Student: The target is an archaeal DUF424 domain-containing protein: MFYLKRHASGDKIIVAACDSDILGKVFEENDKVLDVDSDFFGGEKLPAKKIVEIADSIKTAQTSNIIGNRITTGLVKAGALKAGSVKEIQGIKYAMVFRV

The starting binder is a nanobody, numbered sequentially along its chain: QVQLVESGGGLVQVGGSLRLSCVVSGSLFMLATVGWYRQAPGKRREMVADIIHNVLRDYAGSVKGRFTISRDNAKKTSYLQMNNVKPEDTGVYYCRLVGRGEYWGQGTQVTVSS

Structure prediction before any mutation:
Amino acid sequence: MFYLKRHASGDKIIVAACDSDILGKVFEENDKVLDVDSDFFGGEKLPAKKIVEIADSIKTAQTSNIIGNRITTGLVKAGALKAGSVKEIQGIKYAMVFRV
Amino acid sequence: QVQLVESGGGLVQVGGSLRLSCVVSGSLFMLATVGWYRQAPGKRREMVADIIHNVLRDYAGSVKGRFTISRDNAKKTSYLQMNNVKPEDTGVYYCRLVGRGEYWGQGTQVTVSS
Repeated sequence: MFYLKRHASGDKIIVAACDSDILGKVFEENDKVLDVDSDFFGGEKLPAKKIVEIADSIKTAQTSNIIGNRITTGLVKAGALKAGSVKEIQGIKYAMVFRV
Repeated sequence: QVQLVESGGGLVQVGGSLRLSCVVSGSLFMLATVGWYRQAPGKRREMVADIIHNVLRDYAGSVKGRFTISRDNAKKTSYLQMNNVKPEDTGVYYCRLVGRGEYWGQGTQVTVSS
């Protein structure tokens, strides 16, 4: 299960997506804090089989914020994330995607 | 036209707390990295804390555990909560916004006294 939330800022769309089991958690390593904020990420809950819907949202968004080991792995397989763009804090994979 | 206005600075005793605010005008806030920097007299401006987009917070080692950066996208405002302040925290604190461009506020003075 994944969460997907779209935020509008004027005519621009910001996507937040995460593994459902980490919503509201905080991961700290050294001086960095990865915050899976419930207000920012807590949106529509989708089964893993709907990963293509999340991949499509990333393609149309101005920016995308992706957190979780399962969702990042699935989006790399789906071609929506490059493997080299995935980072990790406390064993939790994440990625930030930008359209210029 | 992006404007950043800091507030909340002032005199605070060692071990005390202070909350700084940065209100951002314009539509870029939600798309940008927002951060706090400080400059002590005779020193270079240094990073205190950033929120990179909406997910990753990064702190200077000297403030980790004492300061907390946050953002409220609805109010277009960033906060720096300063706890257990030390004399070394004295300086002018600047809000920074980075997106398509880089923008700075005017700064707010924080003075830590014993």

Where do they meet?

Tutor: The binder's CDR2 runs along target residues 31 to 35 and reaches a largely hydrophobic patch around Phe40, Ile67 and Met96. CDR1 sits near the target's Ser9, Lys12 and Ile14. All structures and binding effects here are a model's informed guesses, not measurements.

Student: Binder Asp58 in CDR2 forms a salt bridge with target Lys32, while Gly99 in CDR3 has no steady contact. Do D58N and G99N together improve or worsen binding?

Tutor: They are predicted to improve it, so this variant becomes the parent sequence. Asn58 hydrogen-bonds to Lys32, and Asn99 still makes no lasting contact. That doesn't explain the gain, and neither mutation can be credited alone.

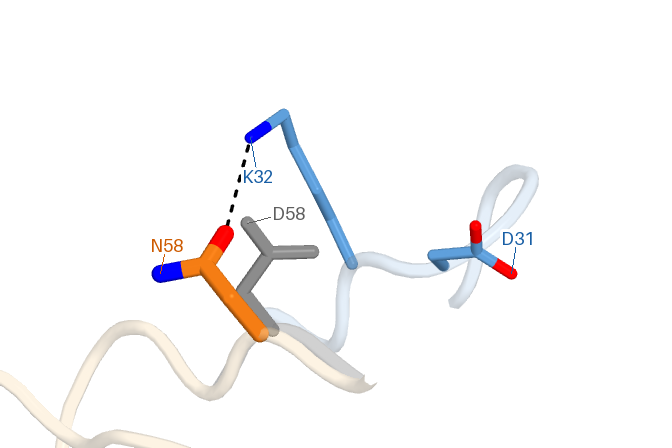
D58N near target Asp31 and Lys32, with the old side chain gray, the new one orange and target residues blue. Only one of the repeated predictions is pictured each time, with dashes for its possible hydrogen bonds; only those that persist from model to model count as bonds in the text.

Student: In CDR2, His53 grazes target Thr63, Asn65 and Phe98. Arg57 pairs backbones with target Val33 and salt-bridges to Asp35. Could H53W with R57V boost affinity?

Tutor: No, predicted affinity falls sharply. Trp53 packs against Met96 and Phe98, but Val57 keeps only the backbone bond. The lost salt bridge or tryptophan's bulk could be responsible.

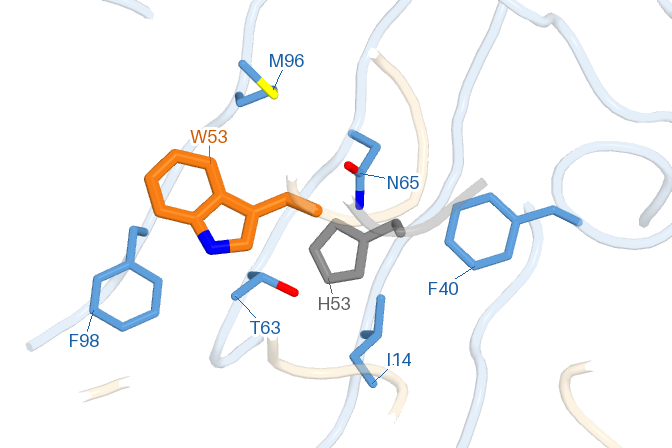
H53W near target Thr63, Asn65, Met96 and Phe98.

Student: Ser27 in CDR1 makes a backbone hydrogen bond to target Ser9, and Asn54 in CDR2 rests on target Phe40. How does binding shift, if at all, with S27D and N54Y?

Tutor: Predicted binding hardly shifts, so the parent sequence stays. Both contacts survive, and Tyr54 adds packing and a backbone bond to target Asn65, without evident benefit.

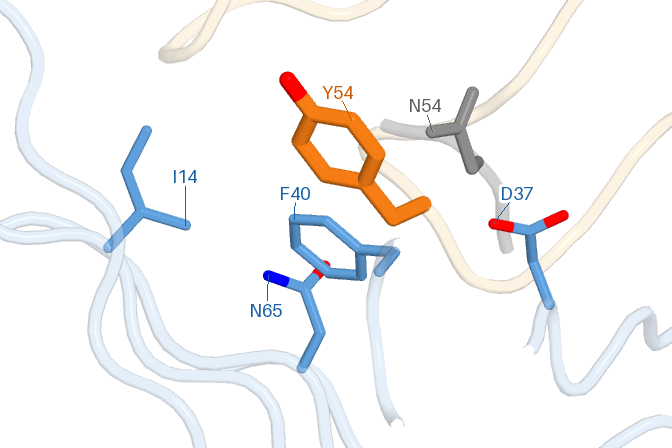
N54Y near target Phe40 and Asn65.

Student: Leu56 in CDR2 leans on target Lys32. Does L56W help or hurt?

Tutor: It worsens predicted binding. Trp56 reaches target Leu34, Tyr94 and Met96 and hydrogen-bonds to Asn65, but binder Val55 loses its packing on Asn65 and Ile67. The large ring probably displaces its neighbor.

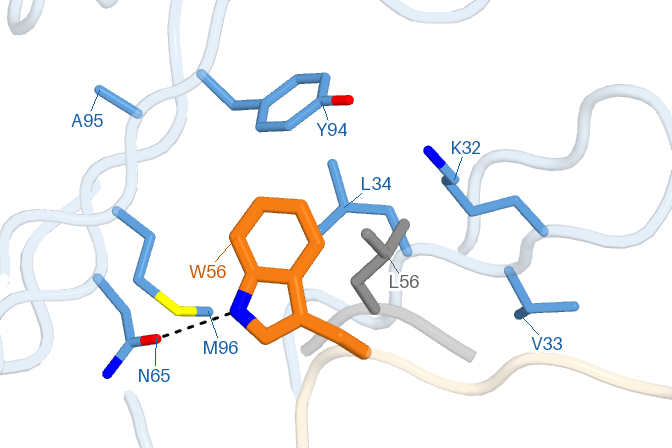
L56W near target Leu34, Asn65, Tyr94 and Met96.

Student: Leu31 in CDR1 touches target Lys12, Ile14 and Gln62, and Ile52 in CDR2 touches target Met96. Could L31Y with I52L strengthen binding?

Tutor: No, the model expects weaker binding. Leu52 keeps Met96, while Tyr31 keeps Ile14 and trades Lys12 and Gln62 for packing and a hydrogen bond at Ser9. Either new shape may fit less well.

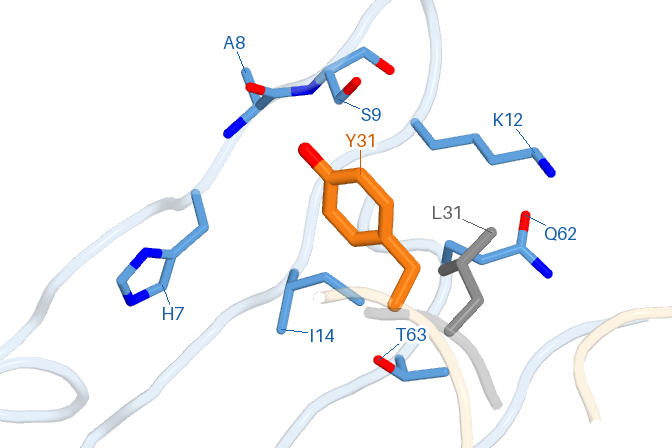
L31Y near target Ser9, Lys12, Ile14 and Gln62.

Student: With Leu31 still by target Lys12 and Leu56 on target Lys32, how does binding shift with L31R and L56Y?

Tutor: Far downward in the prediction, with no reliable placement of the binder to read contacts from. Arginine might repel Lys12, or tyrosine might crowd CDR2.

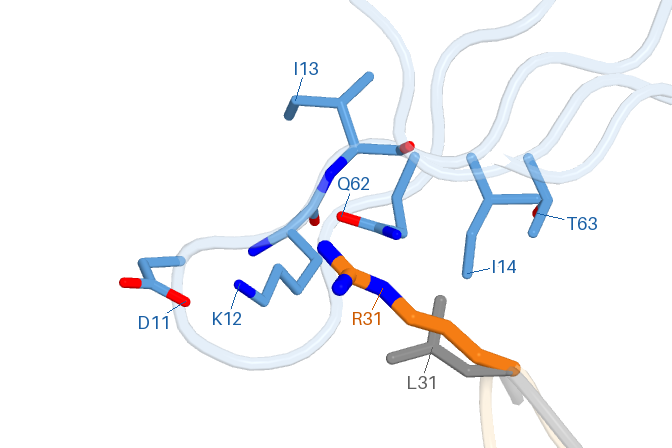
L31R overlaid on the parent pose, near target Lys12, Ile14 and Gln62.

Student: His53 only brushes target Thr63, Asn65 and Phe98. Does H53L improve or worsen binding?

Tutor: It improves predicted binding and joins the parent sequence. Leu53 settles against Thr63, Met96 and Phe98, probably because a flexible hydrocarbon suits this patch better than a polar ring. Binder Asn54 gains a backbone bond to Asn65, and Val55 gains packing on target Tyr94 while losing its backbone bond to Asp35.

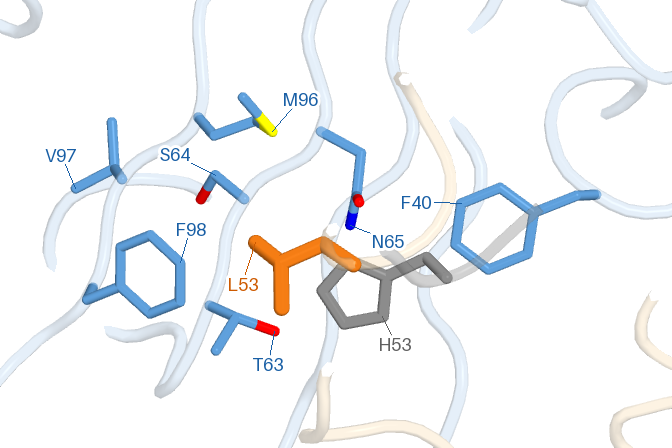
H53L near target Thr63, Asn65, Met96 and Phe98.

Student: Tyr59 in CDR2 pairs backbones with target Asp31 and lies against Val33. Could Y59F boost affinity?

Tutor: No, it likely stays level, and the parent sequence keeps tyrosine. Phe59 makes the same contacts, suggesting the hydroxyl is dispensable.

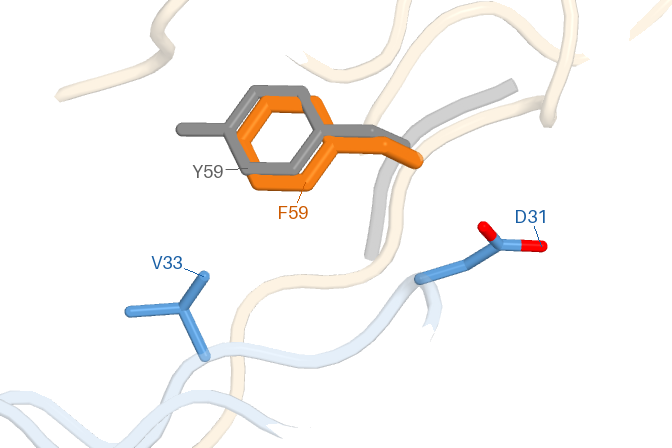
Y59F near target Asp31 and Val33.

Student: Leu53 nestles against target Thr63, Met96 and Phe98, and Tyr59 covers target Val33. Which way does binding move with L53G and Y59K?

Tutor: Steeply downward, by prediction. Gly53 scarcely reaches its patch, Lys59 leaves Val33 for Asp31, and framework Lys64 loses its salt bridge to target Glu28. Giving up two hydrophobic contacts is a plausible cause.

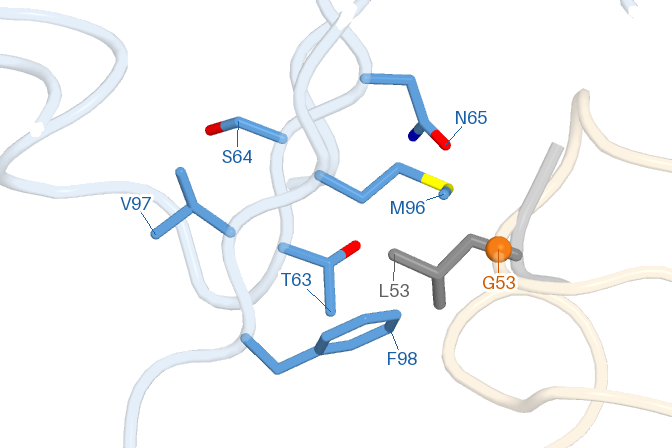
L53G near target Thr63, Asn65, Met96 and Phe98.

Student: Leu53 keeps those partners in the parent sequence, where Leu56 now touches target Tyr94. Is binding better or worse with L53F and L56A?

Tutor: It is predicted to be much worse, and the binder finds no dependable pose. Phenylalanine may be too bulky or alanine too small, but contacts can't settle it.

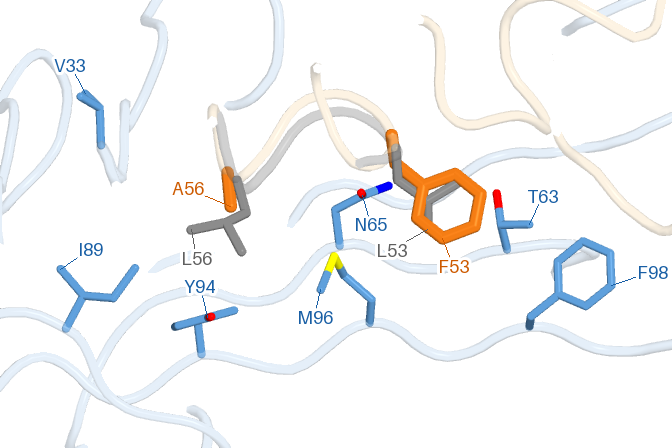
L53F and L56A near target Tyr94, Met96 and Phe98.

Student: Asn54 rests on target Phe40 and makes a backbone bond to Asn65. Could N54D raise affinity?

Tutor: No, predicted affinity drops. Asp54 retains both contacts, so they offer no explanation. Perhaps a negative charge is costly to shield from water beside Phe40.

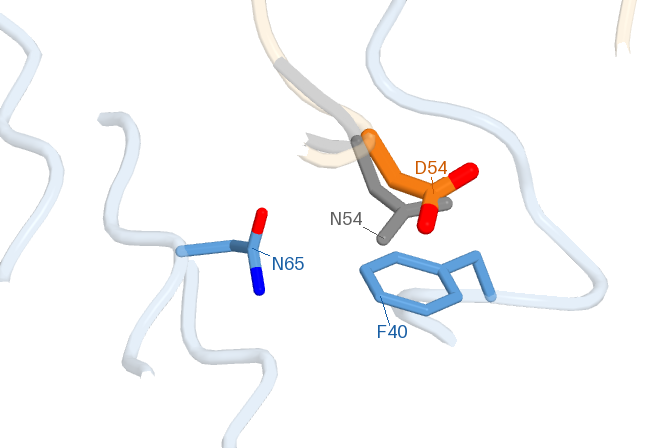
N54D near target Phe40 and Asn65.

Student: Leu31 contacts target Lys12, Ile14 and Gln62, and Leu53 target Thr63, Met96 and Phe98. How does binding shift with L31F and L53F?

Tutor: The predicted shift is large and downward. Phe31 adds target Ser9, but Phe53 loses Thr63, and the backbone bonds from binder Ser27 and Asn54 disappear. The rings may push the loops out of position.

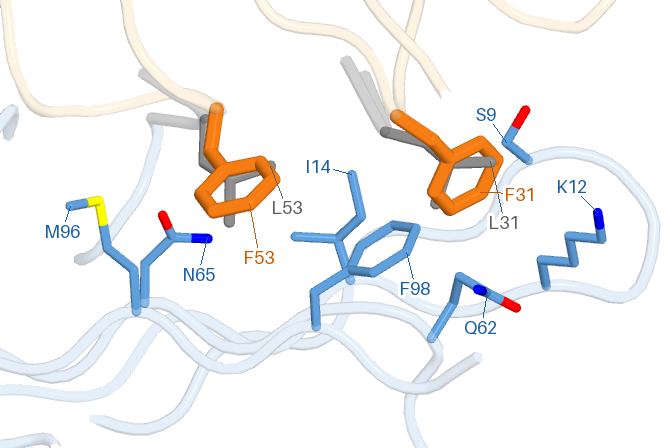
L31F and L53F near target Ile14, Gln62, Met96 and Phe98.

Student: Ser27 has its backbone bond to target Ser9, and Leu53 its patch around Met96. Do S27H and L53D improve or worsen binding?

Tutor: They greatly worsen it in the model. His27 just skims Ser9, and Asp53 abandons the patch to hydrogen-bond with target Asn65. A carboxylate probably suits this greasy surface poorly, though S27H may contribute.

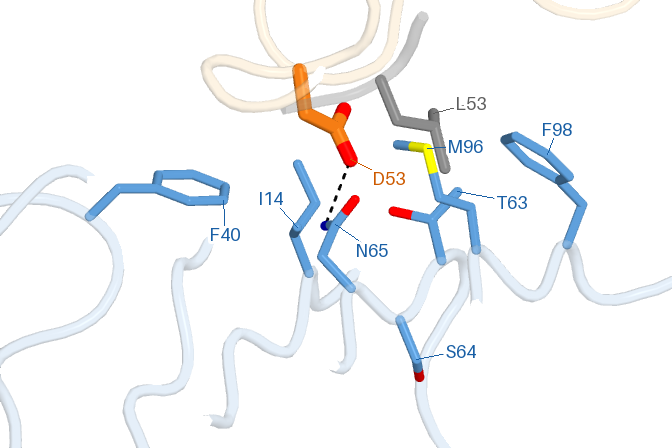
L53D near target Asn65, Met96 and Phe98.

Student: Leu31 lies against target Lys12, Ile14 and Gln62, and Tyr59 against target Val33. Could L31E with Y59F boost binding?

Tutor: Yes, it likely does, and both enter the parent sequence. Glu31 hydrogen-bonds to target Ser9 and keeps Ile14, while binder Leu28 takes up contact with Ser9 as Ser27 lets go. Phe59 preserves tyrosine's contacts and looked neutral alone, so L31E is the probable source. Nearby Lys12 may favor its charge, although no salt bridge appears.

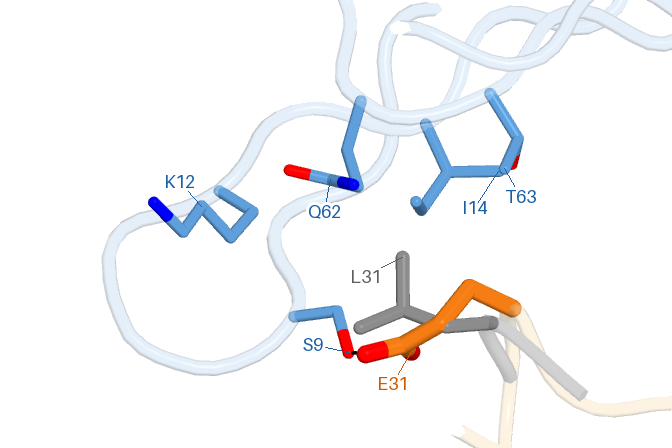
L31E near target Ser9, Lys12 and Ile14.

Student: Glu31 now engages target Ser9 and Ile14, and Phe59 target Asp31 and Val33. How does binding shift with E31R and F59I?

Tutor: Predicted binding falls a long way. Arg31 loses the Ser9 bond and brings positive charge close to target Lys12, while Ile59 keeps the backbone bond but misses Val33. Repulsion and lost packing could both matter.

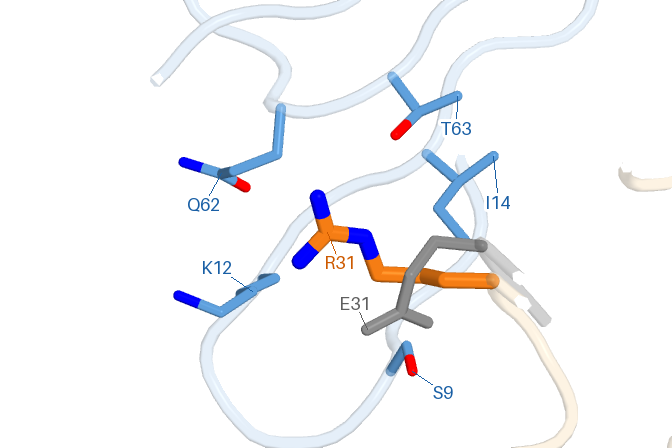
E31R near target Ser9, Lys12 and Ile14.

Student: Arg57 holds target Val33 and Asp35, and Phe59 holds target Asp31 and Val33. Do R57N and F59L help or hurt?

Tutor: They hurt predicted binding badly. The binder shifts position, and neither new residue keeps a steady contact. The original side chains probably help hold the paired backbones in register.

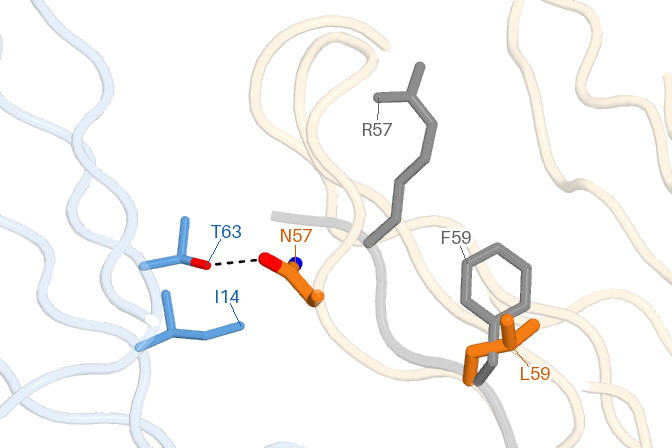
R57N and F59L, with the old binder overlaid on the new pose, and target Ile14 and Thr63 drawn.

Student: Met30 in CDR1 packs against target His7, Ile14 and Phe40, and Asn58 hydrogen-bonds to target Lys32. Could M30P with N58L boost affinity?

Tutor: No, it likely reduces it. Pro30 reaches only Ile14, binder Glu31 loses its contacts, and Leu58 packs against target Asp31 and Lys32 without the hydrogen bond. Proline may distort CDR1, but the two effects can't be separated.

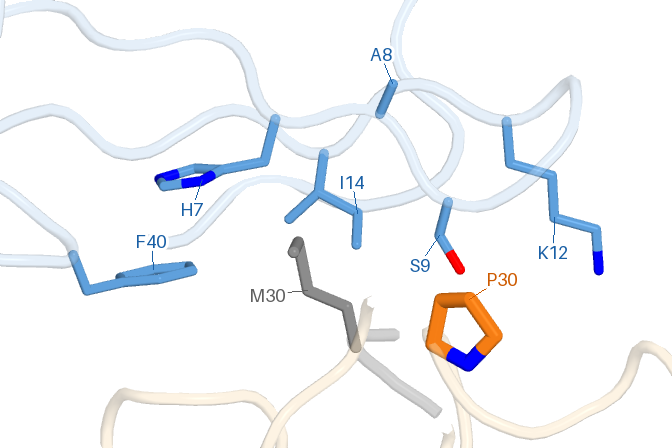
M30P near target His7, Ile14 and Phe40.

Student: Which design is best overall?

Tutor: The one carrying L31E, H53L, D58N, Y59F and G99N, predicted to bind far better than the start, with a confidently modelled interface: QVQLVESGGGLVQVGGSLRLSCVVSGSLFMEATVGWYRQAPGKRREMVADIILNVLRNFAGSVKGRFTISRDNAKKTSYLQMNNVKPEDTGVYYCRLVNRGEYWGQGTQVTVSS

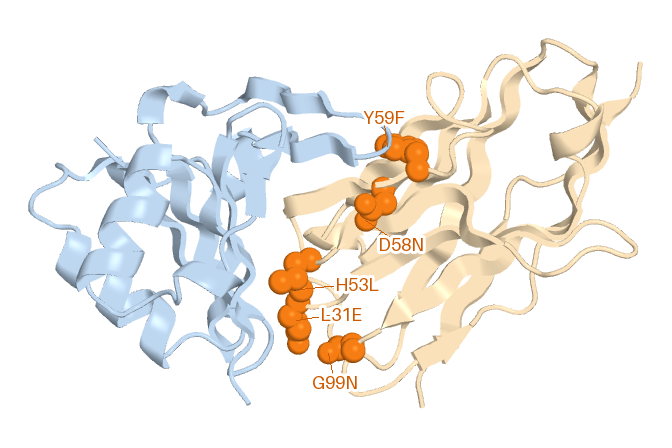
The final complex, with the target pale blue, the binder pale orange and side chains that differ from the start as orange spheres.

Student: So what does this target want from a binder?

Tutor: The predictions favor a hydrophobic CDR2 core, with Ile52, Leu53 and Val55 gathered around target Met96. Leucine fares best at 53, and a neutral residue suits 54, beside target Phe40.

Along the target's strand, they favor Arg57 opposite Asp35, Asn58 by Lys32 and an aromatic ring at 59 over Val33. In CDR1, they favor Met30 against target His7, Ile14 and Phe40, and Glu31 bonding to Ser9.

They disfavor tryptophan at 56 and aspartate at 54. Arginine or rings at 31, and bulky, tiny or charged residues at 53, also look best avoided, though that evidence comes only from paired mutations.